Biochemist: The target is a DUF1320 domain-containing protein from Ascidiaceihabitans, and the binder is a 68-residue minibinder. Every structure here is a computed model, and every effect on binding comes from a structure prediction model's scoring of the interface, not from a measurement.
Target sequence: MSYVTTAQMIERYGRSLLLDLTDRTDPPVGEINQSTMDVAFQTAAALIDGYLATRYRLPLNPMSDLIQPLAEKLVIYDLHTYTPDQKITDEHKNAIATLKLIADGTLRLPSGGIEPQGTGGTGAQSTDRDREMTPDKLSGFI
Starting binder sequence: DDEDARDYREEIIIIIYQEFEALRREFEKELERNRNNFSSQELHELREIIRNFLAFILRIAIERLRAQ

Predicted starting complex, target first:
């Protein structure tokens, strides 16, 4: 599953930068290399899934608007074959930090109605494990 | 307990991610150091092979940690 599309990356970073980062032949083809984009999308998605799965059932339903910007920042950093400028480097660090806050429960994803693997009701169980509801626990509030 | 286990997994994920990013960067440096030994097309192909391989292994490593 991807959290970002090439169109969204073009909207945020511009086509010219994506060409510079992905059209790497000499002479260049003049097209964004979708295979390169897809590898970056898959890598960012794996990282995001790894963090989200600690507290959320995947795929997210509904999808949170907070995730796309994080994915964009992970992807653009991954596409660089050299050290990117400081803004991109800083945003990458901040995206990872935000994913950690989501994973540890400090930052909850906005929800239109579906809470992730809650304890079923008003139980404020921040230690939910979305891998399973443990059958040996009287805490059906996993 | 549960919070400690989540913190540990989160730390392992970032360490793995950072180590793979560092390794990819080292391969890019080595390719640049040897750029005169390869055509531009050979460099492109080698970069894609390395990136695809590292991305694949990284995804597998993260997916296995998720499953625990």
């Amino acid at each position: 599953m991807s959290y970002v599309t090439t169109a969204q990356m073009i909207e945020r970073y511009g086509r010219s930068l994506l060409l510079d980062l992905t059209d790497r032949t000499d002479p260049p083809v003049g097209e964004i290399n979708q295979s390169t984009m897809d590898v970056a999308f898959q890598t960012a998605a794996a990282l995001i899934d790894g963090y989200l799965a600690t507290r959320y059932r995947l795929p997210l339903n509904p999808m949170s608007d907070l995730i796309q910007p994080l994915a964009e920042k992970l992807v653009i950093y991954d596409l660089h074959t050299y050290t990117p400028d400081q803004k991109i480097t800083d945003e990458h660090k901040n995206a990872i930090a935000t994913l950690k806050l989501i994973a540890d429960g400090t930052l909850r994803l906005p929800s239109g109605g579906i809470e992730p693997q809650g304890t079923g009701g008003t139980g404020a169980q921040s230690t939910d494990r979305d891998r399973e509801m443990t059958p040996d626990k009287l805490s059906g509030f996993i | 307990d549960d919070e400690d286990a989540r913190d540990y997994r989160e730390e392992i994920i970032i360490i793995i991610y950072q180590e793979f990013e560092a390794l990819r960067r080292e391969f890019e440096k080595e390719l640049e150091r040897n750029r005169n030994n390869f055509s531009s097309q050979e460099l492109h192909e080698l970069r894609e092979i390395i990136r695809n391989f590292l991305a694949f292994i990284l995804r597998i490593a993260i997916e296995r940690l998720r499953a625990q």

Biochemist: I'm thinking about two mutations in helix 1 of the binder, R to D at position 6 and R to E at position 24. Worth it?

Structural biologist: Probably not; binding is predicted to fall a long way, so the starting design stays the incumbent. The binder's R24 forms a salt bridge with the target's D78 and hydrogen-bonds to the backbone of D78 and H80. R6 packs on T54, near the like-charged R55. With both changed, the model no longer places the binder confidently. Glutamate at 24 would probably repel D78, but this pair can't show how much either mutation contributes.

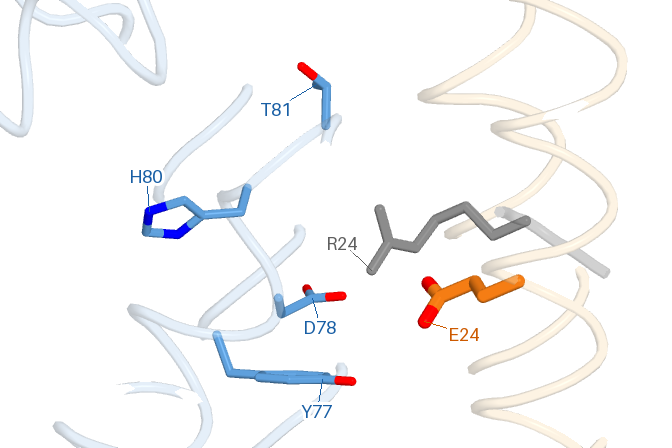
Close-up of R to E at position 24, with the old side chain in gray, the new one in orange and the target's Y77, D78, H80 and T81 in blue. These views use one predicted model apiece and draw its polar contacts as dashes; only those that persist from model to model count as bonds in the text.

Biochemist: Should I prioritize R to L at position 66, near the end of helix 2, when choosing which binders to make?

Structural biologist: Yes, prioritize it; a large gain in binding is predicted, and this candidate becomes the incumbent. R66 packs on the target's D49 and G50. L66 packs on A53 instead, and the whole pose shifts, bringing F20 onto T43. Leucine probably suits the nonpolar surface of A53 better than a charged side chain does, though the shift may account for part of the gain.

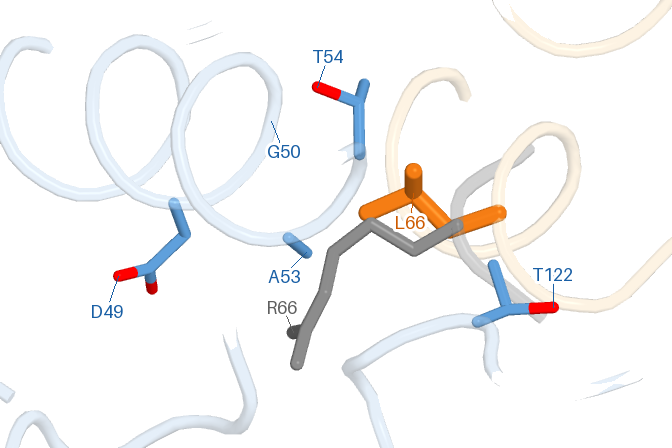
Close-up of R to L at position 66, with the old binder laid onto the new pose and the target's D49, G50, A53, T54 and T122 drawn.

Biochemist: Weaker or stronger: the binder with F to H at position 20, E to D at position 48 and F to W at position 56?

Structural biologist: Neither, by the model's estimate, and the incumbent stays. H20 still packs on the target's T43. D48 gives up E48's salt bridge with the target's R24 and its contacts with T36, but gains a hydrogen bond to S35. Position 56 has no steady target contact before or after. The likely reason for the flat result is that aspartate keeps the charge and swaps one polar contact for others.

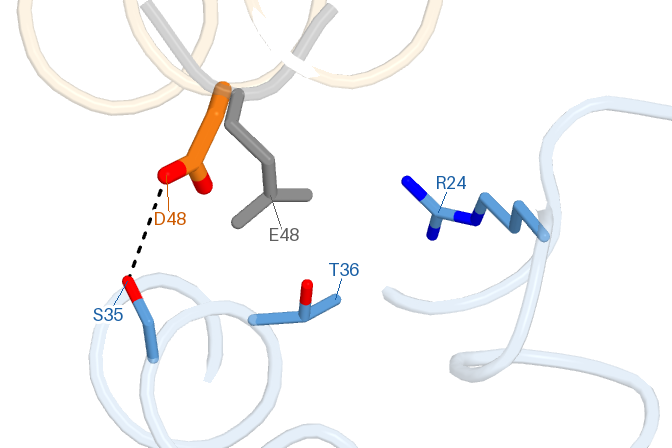
Close-up of E to D at position 48, with the target's R24, S35 and T36 drawn.

Biochemist: Are Y to V at position 17, S to N at position 40 and F to Q at position 56 deleterious to binding of the target?

Structural biologist: Yes, deleterious, with a large predicted loss; the incumbent stays. Y17, in helix 1, packs on the target's L47, H92 and I96 and hydrogen-bonds to H92. S40, at the start of helix 2, packs on D26 and hydrogen-bonds to its backbone. F56 has no steady contact. The model finds no reliable placement for the triple mutant. Valine is smaller and can't form tyrosine's side-chain hydrogen bond, so position 17 is a natural suspect, but the three changes aren't separated.

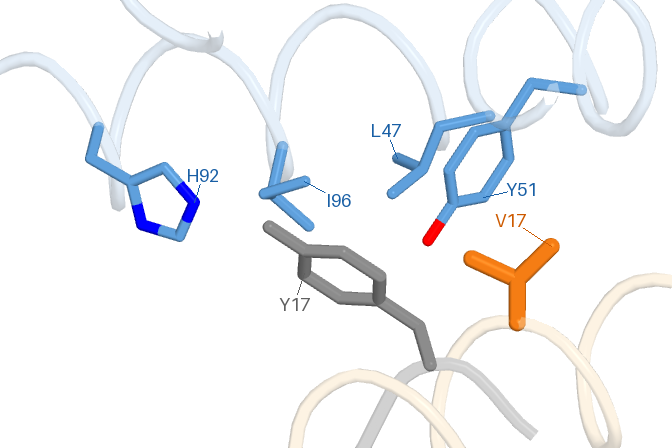
Close-up of Y to V at position 17, with the target's L47, Y51, H92 and I96 drawn.

Biochemist: I'm thinking about H to Q at position 44, in helix 2. Worth it?

Structural biologist: Not for binding; no change is expected, and the incumbent stays. Q44 keeps H44's packing on the target's T25 and adds a hydrogen bond to T36. Meanwhile, the binder's R47 and E48 lose their contacts with the target's R24. Those gains and losses may simply offset each other, as both side chains are polar.

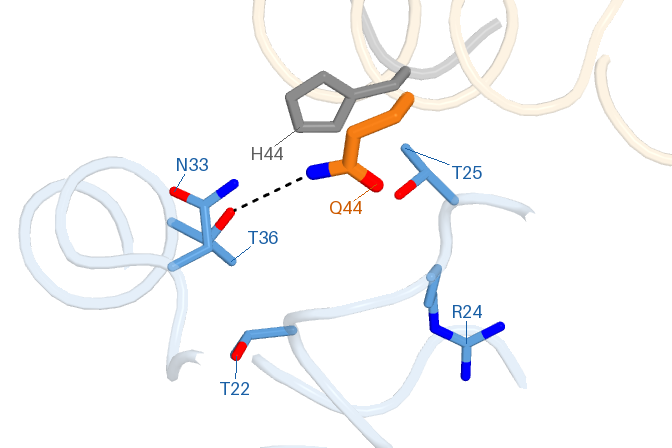
Close-up of H to Q at position 44, with the target's T22, R24, T25, N33 and T36 drawn.

Biochemist: Should I prioritize D to E at position 2, at the binder's N-terminal end?

Structural biologist: No particular reason; predicted binding is unchanged, so the incumbent stays. D2 packs on the target's G118, and E2 has no steady contact. Elsewhere, L58 and I62 pick up packing on T43 and A46, while S40 loses its packing on D26. The charge is the same, and the contact at this end probably matters little.

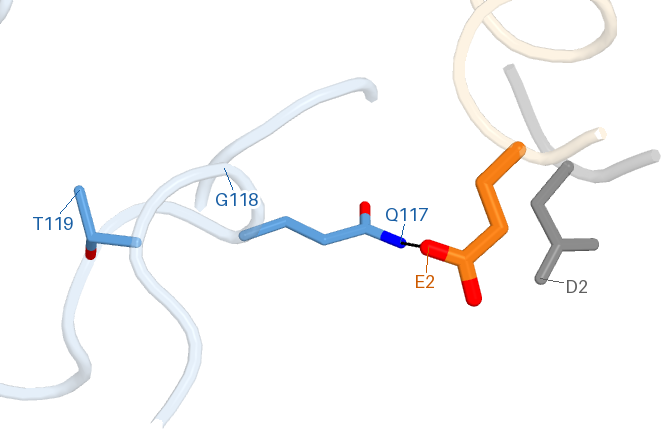
Close-up of D to E at position 2, with the target's Q117, G118 and T119 drawn.

Biochemist: Weaker or stronger: the binder with R to E at position 24 as its only mutation?

Structural biologist: Weaker, and by a large predicted margin; the incumbent stays. The incumbent's R24 has its salt bridge with the target's D78 and hydrogen bonds to the backbone of D78 and H80. With E24, the model loses confidence in the pose. Here the mutation stands alone, so the loss belongs to it. The likely reason is charge: an attraction to D78 becomes a repulsion.

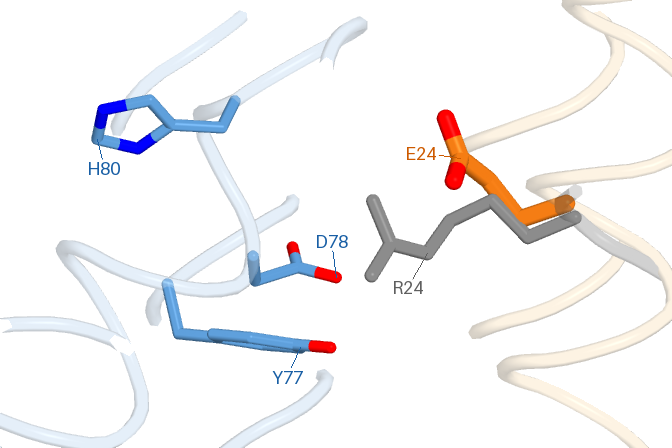
Close-up of R to E at position 24, with the variant laid onto the earlier design's pose and the target's Y77, D78 and H80 drawn.

Biochemist: Are F to L at position 20, R to K at position 51 and F to K at position 56 deleterious to binding?

Structural biologist: No, together they are predicted to be neutral, and the incumbent stays. L20 loses F20's packing on the target's T43. K51 loses the salt bridge with D78 but hydrogen-bonds to that residue's backbone. Position 56 remains without steady contact. Lysine keeps the positive charge near D78, which may be why the swap at 51 is tolerated.

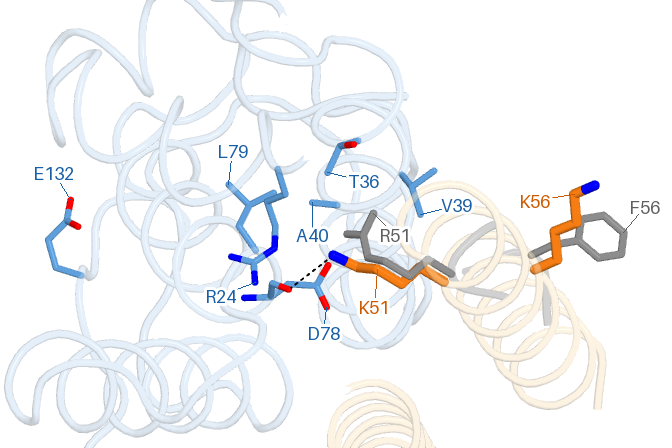
Close-up of R to K at position 51 and F to K at position 56, with the target's R24, T36, V39, A40, D78, L79 and E132 drawn.

Biochemist: I'm thinking about E to L at position 48 and I to M at position 60, both in helix 2. Worth it?

Structural biologist: Probably, yes. A clear gain in binding is predicted, and this candidate becomes the incumbent. E48 has a salt bridge with the target's R24 and both packs on and hydrogen-bonds to T36. L48 drops the polar contacts and packs on S35 and T36. Position 60 has no steady contact either way, so 48 is the likelier source, though the pair isn't separated. Nonpolar packing may be worth more here than the charged contact.

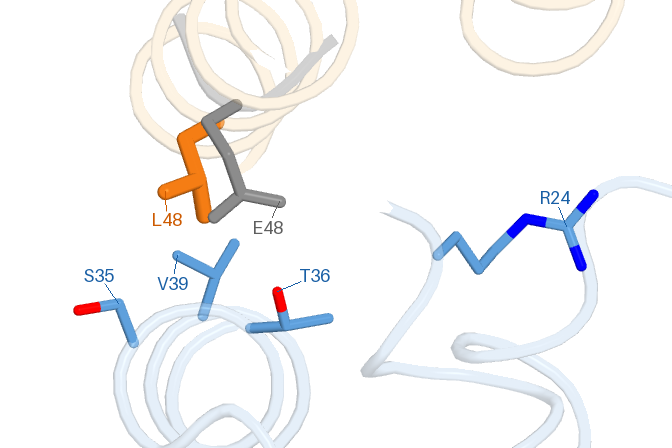
Close-up of E to L at position 48, with the target's R24, S35, T36 and V39 drawn.

Biochemist: Should I prioritize Y to F at position 17 with E to S at position 21, both in helix 1?

Structural biologist: No, deprioritize the pair; a large fall in binding is predicted, and the incumbent stays. F17 still packs on the target's L47 and H92 but loses the packing on I96 and the hydrogen bond to H92. Residue 21 only grazes the target in either form. R6 also loses its hydrogen bond to the backbone of T54. Phenylalanine lacks tyrosine's hydroxyl, which probably matters beside H92, although E21S could contribute.

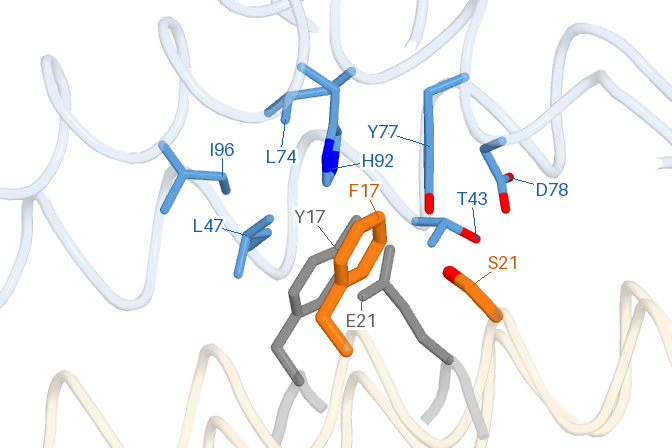
Close-up of Y to F at position 17 and E to S at position 21, with the target's T43, L47, L74, Y77, D78, H92 and I96 drawn.

Biochemist: Weaker or stronger: the binder with L to F at position 58 and R to A at position 59?

Structural biologist: Weaker, by a plain predicted margin; the incumbent stays. F58 actually touches more of the target, packing on T43, A46 and L47 where L58 packs on A46 alone. A59 loses R59's salt bridge with D49 and most of its packing on A46. The contacts don't settle which change is responsible.

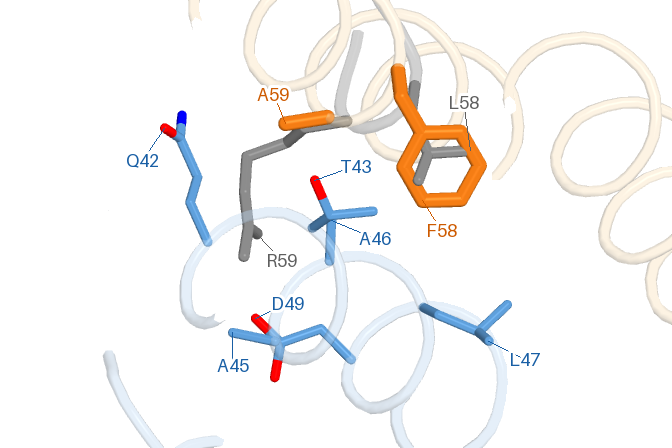
Close-up of L to F at position 58 and R to A at position 59, with the target's Q42, T43, A45, A46, L47 and D49 drawn.

Biochemist: Are R to H at position 6, R to H at position 9 and L to V at position 58 deleterious to binding?

Structural biologist: Yes, deleterious, with a large predicted loss; the incumbent stays. R6 packs on the target's T54 and R55 and hydrogen-bonds to the backbone of T54, while H6 only grazes T54. H9 touches T54 lightly where R9 has no steady contact, and V58 loses L58's packing on A46. The pose shifts too. Histidine is shorter than arginine and may not replace its reach at position 6, but the mutations aren't separated.

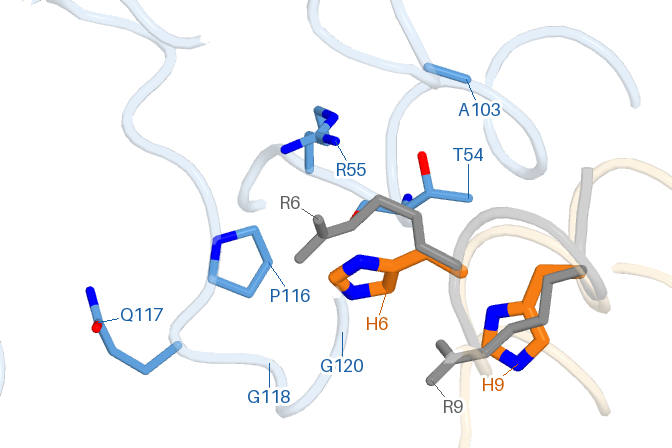
Close-up of R to H at positions 6 and 9, with the target's T54, R55, A103, P116, Q117, G118 and G120 drawn.

Biochemist: I'm thinking about E to I at position 10, R to K at position 24 and N to A at position 52. Worth it?

Structural biologist: Probably, yes. A clear gain is predicted, and this candidate becomes the incumbent. E10 packs on the target's A103 and D104 and hydrogen-bonds to the backbone of D104, despite the like charge there. I10 packs on K100, A103 and D104. K24 keeps the salt bridge with D78, and position 52 has only a light contact in either form. Removing a negative charge beside D104 is a plausible reason, but the three mutations come as a set.

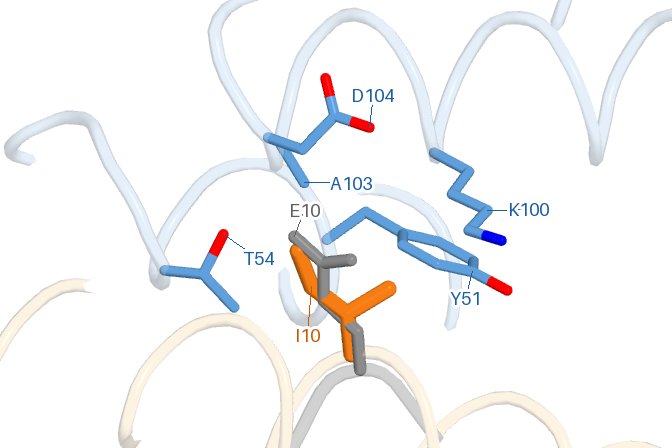
Close-up of E to I at position 10, with the target's Y51, T54, K100, A103 and D104 drawn.

Biochemist: Should I prioritize D to E at position 2 with F to T at position 20?

Structural biologist: No particular reason; predicted binding is unchanged, and the incumbent stays. Residue 2 only grazes the target's G118 loop in either form. T20 loses F20's packing on T43, and K24 and R51 lose polar contacts with D78, while I14 gains packing on I96. The small contact made by F20 is probably dispensable.

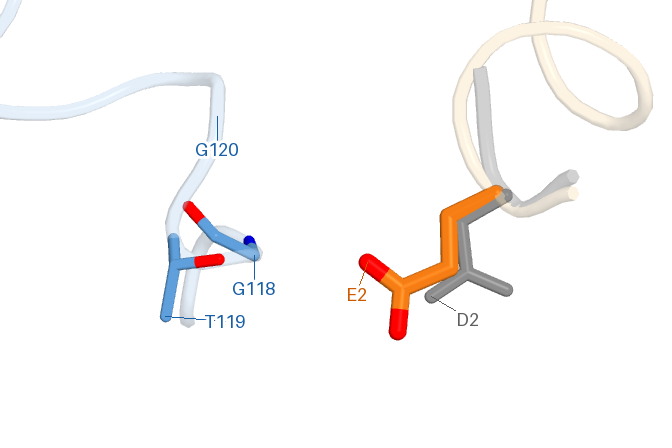
Close-up of D to E at position 2, with the target's G118, T119 and G120 drawn.

Biochemist: Weaker or stronger: the binder with R to Y at position 47, A to Y at position 55 and L to I at position 58?

Structural biologist: Neither, as predicted, so the incumbent stays. Y47 packs on the target's R24 and T81, where R47 sits near R24 with a like charge. Y55 packs on Q42 instead of T43, and I58 loses the packing on A46. The pose shifts, and R59 loses its contacts with A46 and D49. New aromatic packing may be paying for losses elsewhere.

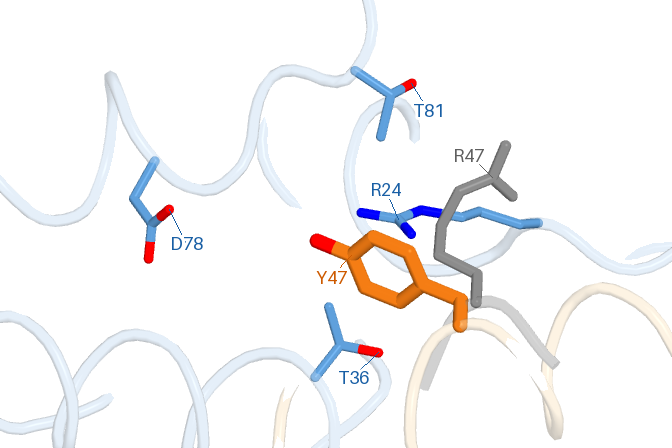
Close-up of R to Y at position 47, with the target's R24, T36, D78 and T81 drawn.

Biochemist: Are D to E at position 2, L to S at position 58 and R to Q at position 59 deleterious to binding?

Structural biologist: Yes, deleterious, with a large predicted loss; the incumbent stays. S58 loses the packing on the target's A46. Q59 keeps its packing there and gains a hydrogen bond to Q42, but loses the salt bridge with D49. F20 and I62 also lose packing, on T43 and L47. Serine is small and polar, a poor match for a nonpolar patch, so position 58 is suspect but not proven.

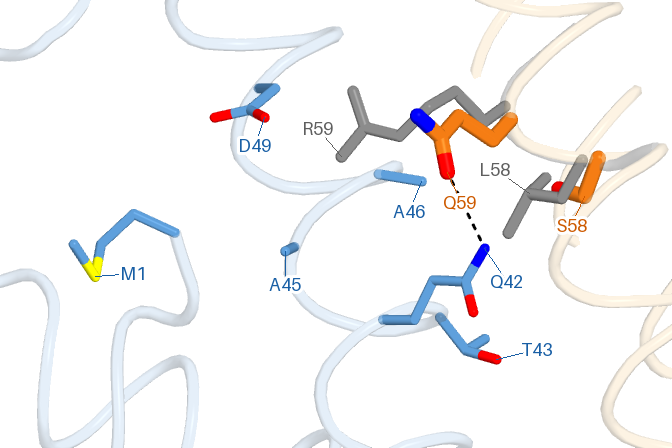
Close-up of L to S at position 58 and R to Q at position 59, with the target's M1, Q42, T43, A45, A46 and D49 drawn.

Biochemist: I'm thinking about R to N at position 59 on its own. Worth it?

Structural biologist: Not for binding; no change is expected, and the incumbent stays. N59 loses the salt bridge with the target's D49 but still packs on A46. With nothing else mutated, this suggests that the salt bridge adds little to predicted binding.

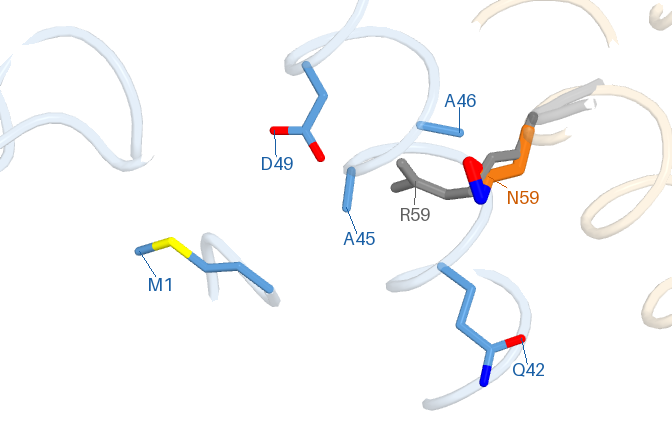
Close-up of R to N at position 59, with the target's M1, Q42, A45, A46 and D49 drawn.

Biochemist: Which candidate is best overall?

Structural biologist: The one carrying R66L, E48L, I60M, E10I, R24K and N52A. It is predicted to bind far better than the starting design, with a confidently modelled interface.
Final binder sequence: DDEDARDYRIEIIIIIYQEFEALKREFEKELERNRNNFSSQELHELRLIIRAFLAFILRMAIERLLAQ

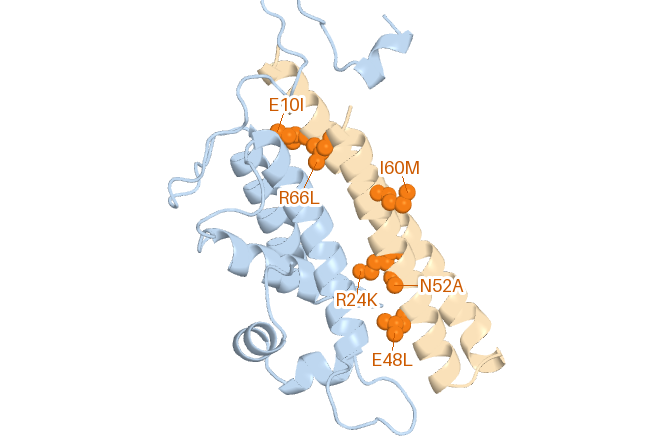
The whole final complex, with the target in pale blue, the binder in pale orange and the side chains that differ from the start as orange spheres.

Biochemist: So what does this target want from a binder?

Structural biologist: The predictions favor two helices, each mixing nonpolar packing with a few well-placed polar contacts.

In helix 1, keep a positive charge at position 24, facing the target's D78. Glutamate alone is predicted to ruin binding there, while lysine sits in the best design. Keep tyrosine at 17, against L47, H92 and I96; both replacements come with large predicted losses, though never tested alone. Arginine at 6 looks useful beside T54, with the same doubt. At 10, near D104, a nonpolar side chain looks better than an acidic one, though its gain is shared with other mutations.

In helix 2, leucine at 66 has the clearest support, since it was changed alone. Leucine at 48, against S35 and T36, is probably favorable too. At 58, near A46, stay nonpolar: isoleucine is tolerated in combination, while the set containing serine does badly. Even so, the sets with phenylalanine and valine also lose, so leucine is the safer choice.

Positions 2, 20 and 44 tolerate the changes tried, as does 51 with lysine. Position 59 accepts asparagine. Above all, avoid placing a negative charge against D78, and don't judge a mutation by its number of contacts alone.